Client: My nanobody covers a stretch of strands and flanking loops on large ribosomal subunit protein uL5.

Target: MNRLKEKYVKEVVPALMSKFNYKSIMQVPKIEKIVINMGVGDAVQNPKALDSAVEELTLIAGQRPVVTRAKKSIAGFRLRQGMPIGAKVTLRGERMYEFLDKLISVSLPRVRDFRGVSKKAFDGRGNYTLGIKEQLIFPEIDYDKVNKVRGMDIVIVTTANTDEEARELLALLGMPFQK

Starting binder: EVQLVESGGGVVQPGGSLRLSCAASGFLFIVYAMHWVRQAPGKGPEWVSSIYGLSGTKLYADSVKGRFTISRDNSKNTLYLQMNSLRPEDTALYYCARTKYEGFGFPDDLSDFDYSSQGTLVTVSS

A model of the two together, with the target as the first chain:
Amino acid sequence: MNRLKEKYVKEVVPALMSKFNYKSIMQVPKIEKIVINMGVGDAVQNPKALDSAVEELTLIAGQRPVVTRAKKSIAGFRLRQGMPIGAKVTLRGERMYEFLDKLISVSLPRVRDFRGVSKKAFDGRGNYTLGIKEQLIFPEIDYDKVNKVRGMDIVIVTTANTDEEARELLALLGMPFQK
Amino acid sequence: EVQLVESGGGVVQPGGSLRLSCAASGFLFIVYAMHWVRQAPGKGPEWVSSIYGLSGTKLYADSVKGRFTISRDNSKNTLYLQMNSLRPEDTALYYCARTKYEGFGFPDDLSDFDYSSQGTLVTVSS
């Protein structure tokens, strides 16, 4: 069992029940999935850029992403419907907890001048979005082999009904929110 | 030559509505997160709202949540901000901005924006 999943069961669930006075353990919010999106704006001009992004995201997530494709032609960029524009991976279960543990414990501390992540990036339905400016913060990425620094967005989908519940869930799991 | 050109500002009564537009060119709009920022007279810039490129996720500052709606039309390379239930404290110069990298960064650090529009004035007064 991943150490963060163990922490959720043994520490986080009781703390949430106490704080929000849930009537049953079934009401306690949990992380449902983590969705990672990496946009590749130079894919039209350089098809190898997508291959690089897919390889990097596979290493980061431990799972091969699905290629995101344009739904319509886009004027001014010679972008046709169906052309690749990015990569997306959805993590659940054990891989989800392994990724989250790595993100919190290894990758976020590598961010230059790190002051924490925003408390405000909740969508009103208990889901949190975290932007990563550089894929280089992930230990799986070899600095010497990176051709282009790429950002990504990480959406943490929870079963919480409110942003307050979701924020407490993530804080108890160790998410380093700004003070 | 990245360009962001906004429009739709004006004078409106409290409780009124305005819709801002931001036309984008010179970059692959669909993969960039886009943002609205405002600057009230005598104050520093304040983040208002963001919309992700690929996921379409929308984020709002607490001061505008429930009243403002961000949207985008990727086929027209245009960003929108629908502002409803306007208050005098919403009076500001509004501009759109793009994140300086192709993914999405969180907009708390306004130095992450590499391009912004000139701004359109919204005045809420009776």

Consultant: Numbering runs sequentially along each chain, without an antibody scheme. All structures and binding effects here are computed, with no assay behind them. Your starting binder is the first baseline.

Client: What does L28D/V31L do?

Consultant: Binder L28 rests against target G41 and F77, and binder V31 against target G39 and I85. The mutant underperforms heavily in silico, with no reliable pose. Burying a charge beside F77 is a plausible cause, though either change could contribute.

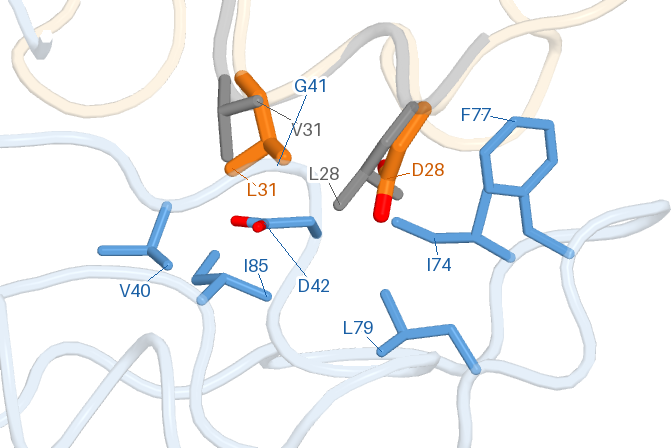
L28D/V31L is laid onto the earlier pose near target G41, F77 and I85, with old side chains gray, new ones orange and target residues blue. The close-ups each come from a single predicted structure, whose polar contacts are dashed; only those that persist from model to model count as bonds in the text.

Client: And F104I?

Consultant: Binder F104 lies over target G131. In silico, the mutant roughly ties the baseline. Isoleucine makes a backbone hydrogen bond to target D153, and binder E102 gains target G39, perhaps offsetting the lost ring.

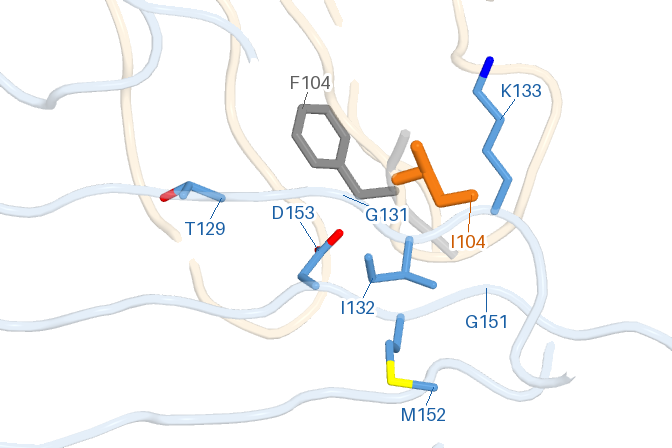
F104I is shown with target G131 and D153.

Client: What about S55Q?

Consultant: Binder S55 grazes target N37 and D153. Glutamine underperforms in silico. It does settle against N37, so the contacts leave the loss unexplained.

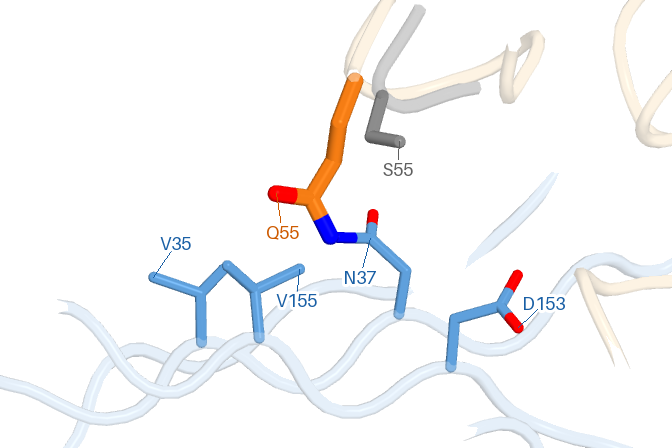
S55Q is shown with target N37 and D153.

Client: How does Y101D fare?

Consultant: Binder Y101 leans on target K133. This mutant underperforms by a wide margin in silico and cannot be placed confidently. Aspartate might seem suited to lysine, but nearby target D153 may repel it.

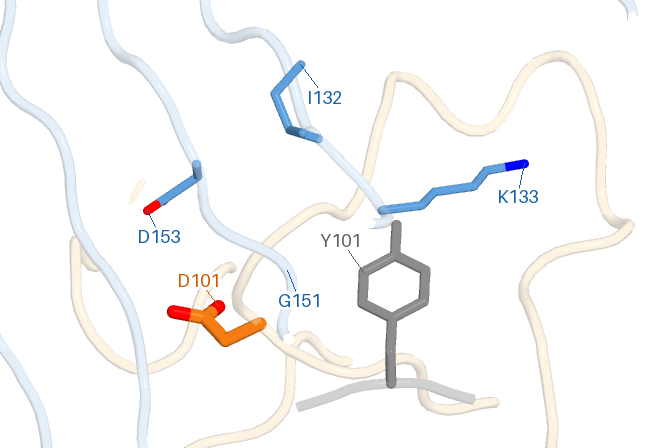
Y101D is laid onto the earlier pose near target K133 and D153.

Client: What happens with L28I/L54I?

Consultant: Binder L28 meets target G41 and F77, while binder L54 meets target I85. In silico the pair greatly underperforms, leaving the pose uncertain. Isoleucine branches closer to the backbone, so shape may matter at either site.

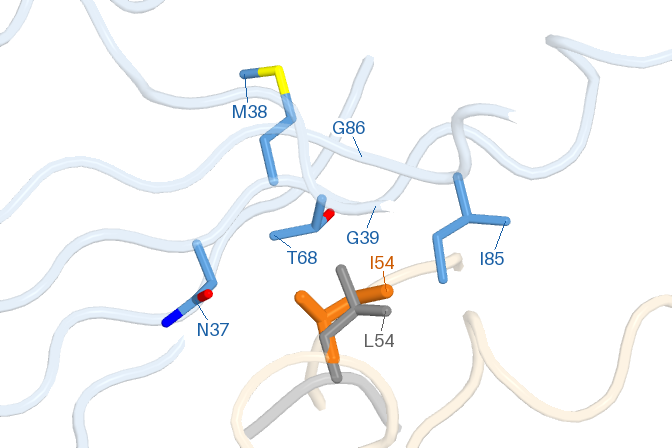
L54I is shown with target N37 and I85.

Client: And F27R?

Consultant: Binder F27 only brushes target F77. Arginine underperforms severely in silico, without a dependable pose. So light a contact hardly explains that; the ring may support the binder's own loop.

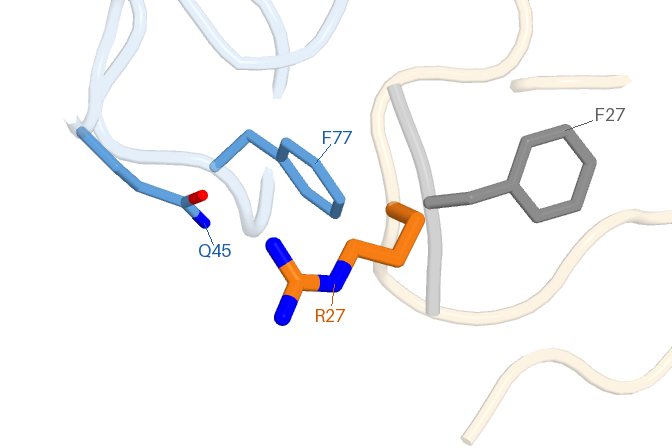
F27R is laid onto the earlier pose near target Q45 and F77.

Client: What about L28Y?

Consultant: This replaces only the leucine against target G41 and F77. It underperforms in silico, and its placement is unclear. The site probably fits leucine better than a bulky ring.

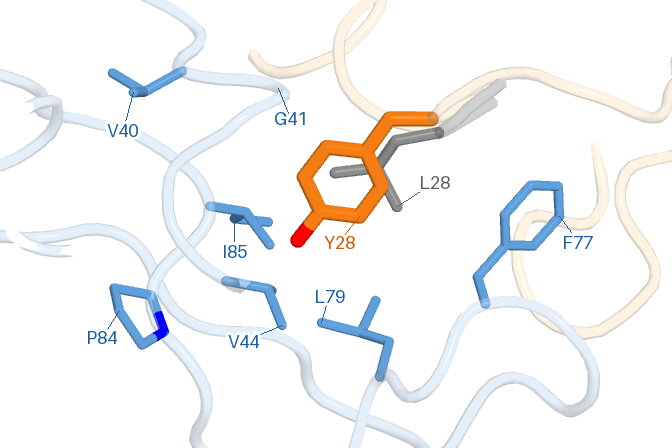
L28Y is shown with target G41, F77 and L79.

Client: And L28I/D108Y?

Consultant: Besides that same leucine, it replaces binder D108, which skims target S118 and Q178. The mutant underperforms in silico, with no trustworthy pose. Neither change is isolated, but every mutant lacking L28 so far loses ground.

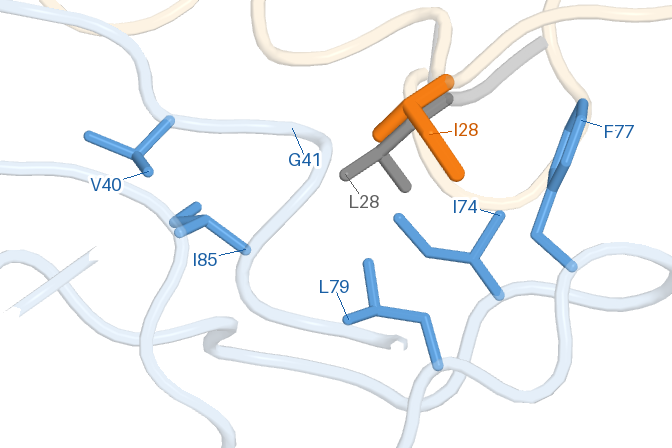
L28I is shown with target G41 and F77.

Client: What does F106Y do?

Consultant: Binder F106 touches target S118, K120 and A121. The result is about level in silico, so the starting binder remains the baseline. Tyrosine shifts to target V117 while binder D108 picks up target K120, apparently an even trade.

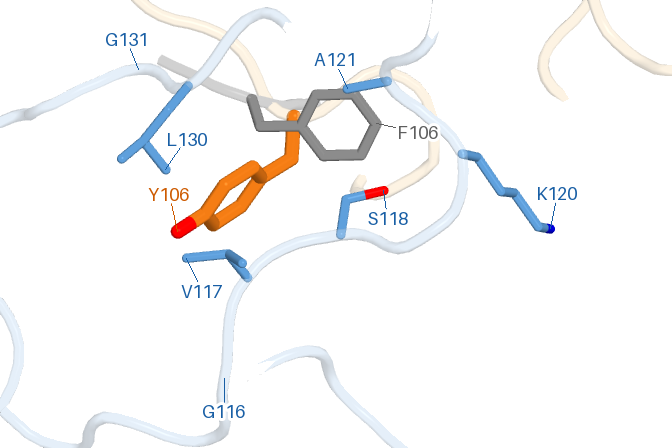
F106Y is shown with target V117, S118 and K120.

Client: How about Y101T?

Consultant: It removes the ring lying against target K133. The mutant outperforms in silico and becomes the baseline. Threonine hydrogen-bonds to the K133 backbone, and binder E102 gains target G39. A small, neutral side chain may reach that backbone without aspartate's charge penalty.

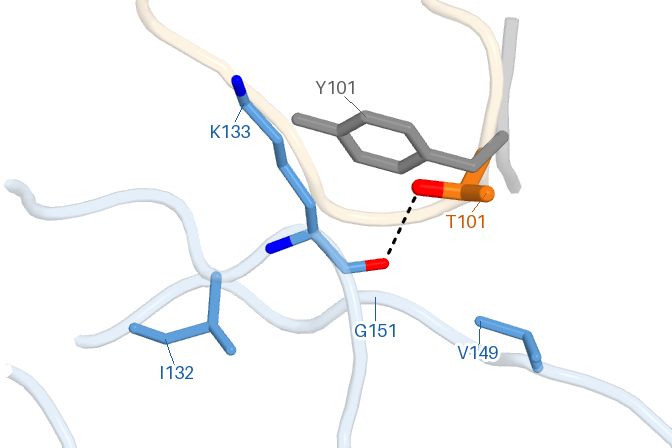
Y101T is shown with target K133 and G151.

Client: And F106M?

Consultant: In this baseline, binder F106 rests on target S118 alone. Methionine makes little difference in silico and is not kept. It touches target S118 and A121, suggesting that a ring is dispensable.

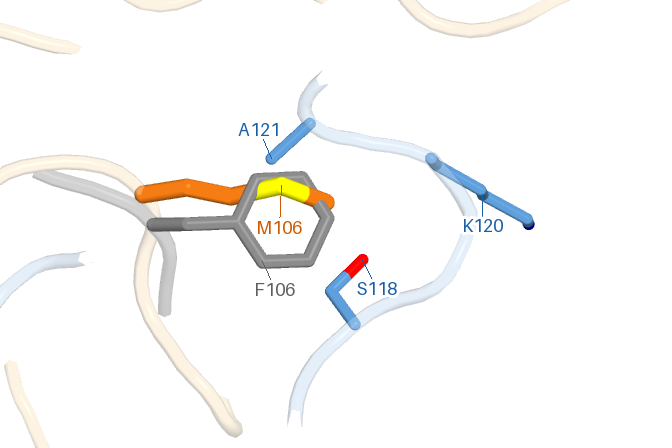
F106M is shown with target S118 and A121.

Client: What happens with Y52M/F106N?

Consultant: Binder Y52 covers target T129 and D153, and binder F106 meets target S118. In silico the pair outperforms the baseline, and both changes carry forward. Methionine keeps tyrosine's partners, while asparagine scarcely reaches S118. Binder L59 gains target T129, and binder D108 gains S118. Slimmer side chains may let neighbors settle closer, but neither change earns the credit alone.

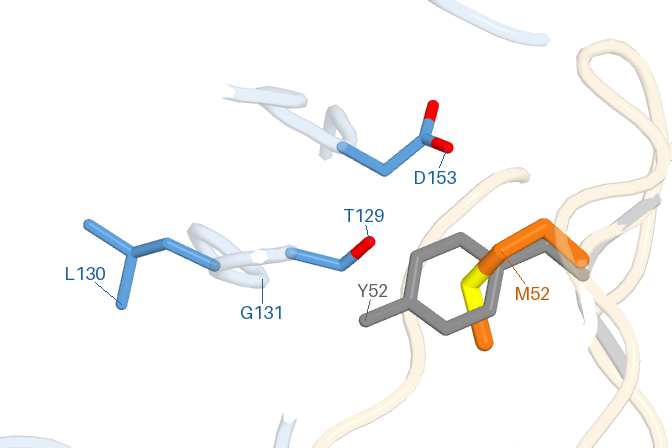
Y52M is shown with target T129 and D153.

Client: What about the reversal, T101Y?

Consultant: Binder T101 now only grazes target K133 and G151. The mutant roughly matches the baseline in silico, so threonine stays. Tyrosine lies against K133 again, and threonine's earlier advantage seems to depend on its surroundings.

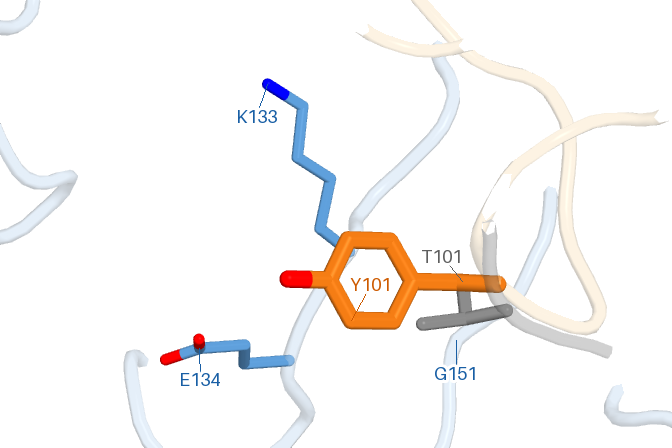
T101Y is shown with target K133 and G151.

Client: And L54Q?

Consultant: Binder L54 sits against target N37 and I85. Glutamine underperforms in silico. It keeps both partners, adds target G39 and hydrogen-bonds to target T68. Those gains may not repay the cost of stripping water from an amide beside hydrophobic I85.

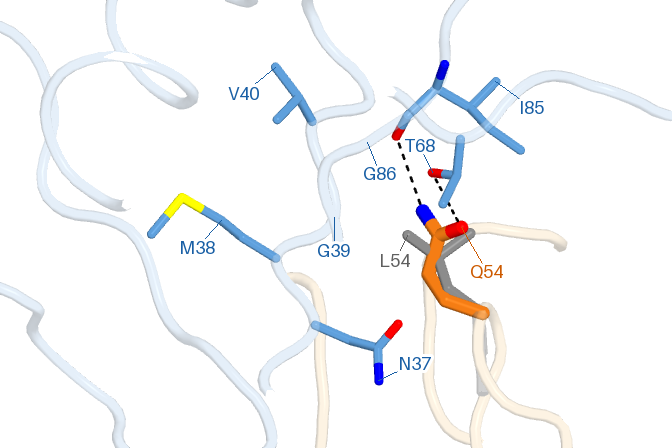
L54Q is shown with target N37, T68 and I85.

Client: How does V31N/D108Q fare?

Consultant: Binder V31 touches target I85; binder D108 hydrogen-bonds to target S118 and lies against it and K120. In silico, this mutant underperforms. Asparagine meets target G39 and bonds to the backbones of G41 and I85, while glutamine retains the S118 bond and K120 contact. Losing valine's nonpolar contact or aspartate's charge near lysine could each be responsible.

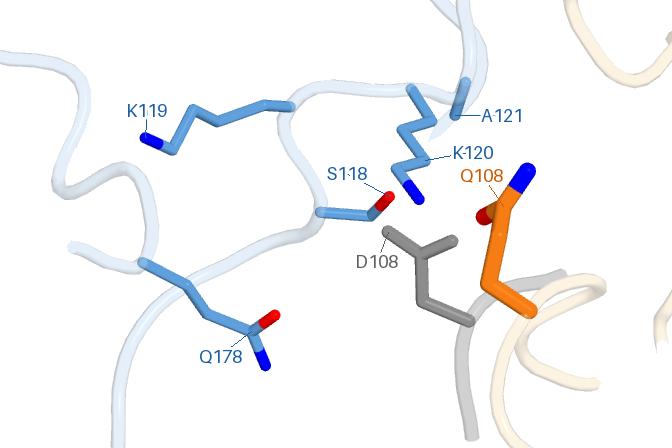
D108Q is shown with target S118 and K120.

Client: What does T57A do?

Consultant: Binder T57 makes only glancing contact with target T129 and V155. Alanine outperforms by a large margin in silico and joins the baseline. Its own contacts stay faint, but binder Y60 gains a backbone-to-backbone hydrogen bond with target F122. Trimming the side chain probably lets the two backbones approach.

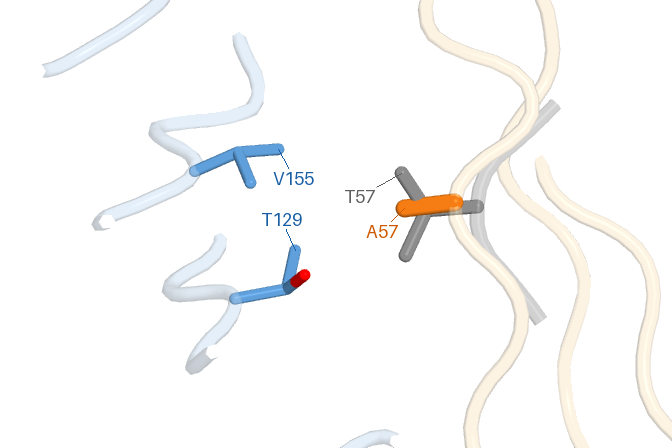
T57A is shown with target T129 and V155.

Client: Which design comes out best overall?

Consultant: Y52M/T57A/Y101T/F106N, which far outperforms the start in silico and has a confidently predicted interface.

Final binder: EVQLVESGGGVVQPGGSLRLSCAASGFLFIVYAMHWVRQAPGKGPEWVSSIMGLSGAKLYADSVKGRFTISRDNSKNTLYLQMNSLRPEDTALYYCARTKTEGFGNPDDLSDFDYSSQGTLVTVSS

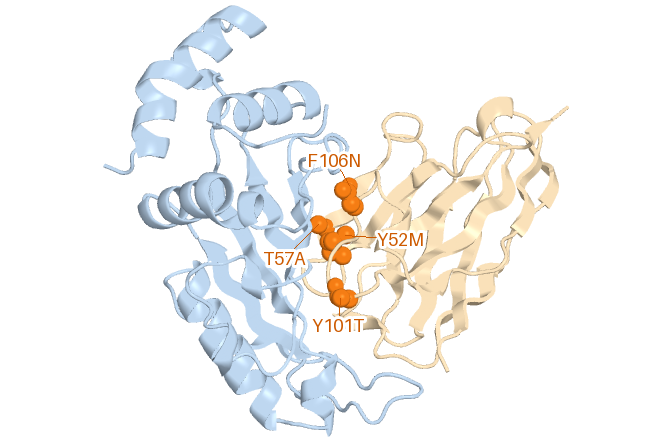
The final complex shows the target in pale blue, the binder in pale orange and the changed side chains as orange spheres.

Client: So what does this target want from a binder?

Consultant: The predictions favor aliphatic side chains on the patch around target G41, F77 and I85, supplied by binder L28, I30, V31 and L54. Across the strands, binder M52 covers target T129 and D153, small polar S55 bonds to D153, and F104 covers target G131.

They also favor a tiny residue at binder 57, with nearby L59 against target A121 to D123 and the Y60 backbone paired with target F122. Binder K65 and D112 form salt bridges to target D163 and K133, while binder E102 and D108 hydrogen-bond to the target's G41 backbone and S118, respectively.

Binder 106 tolerates variety, 104 accepts isoleucine, and 101 takes threonine or tyrosine. The predictions argue against replacing L28, and against arginine at 27, aspartate at 101 or glutamine at 54 or 55. Trading nonpolar contact near target I85 for extra hydrogen bonds is not expected to help.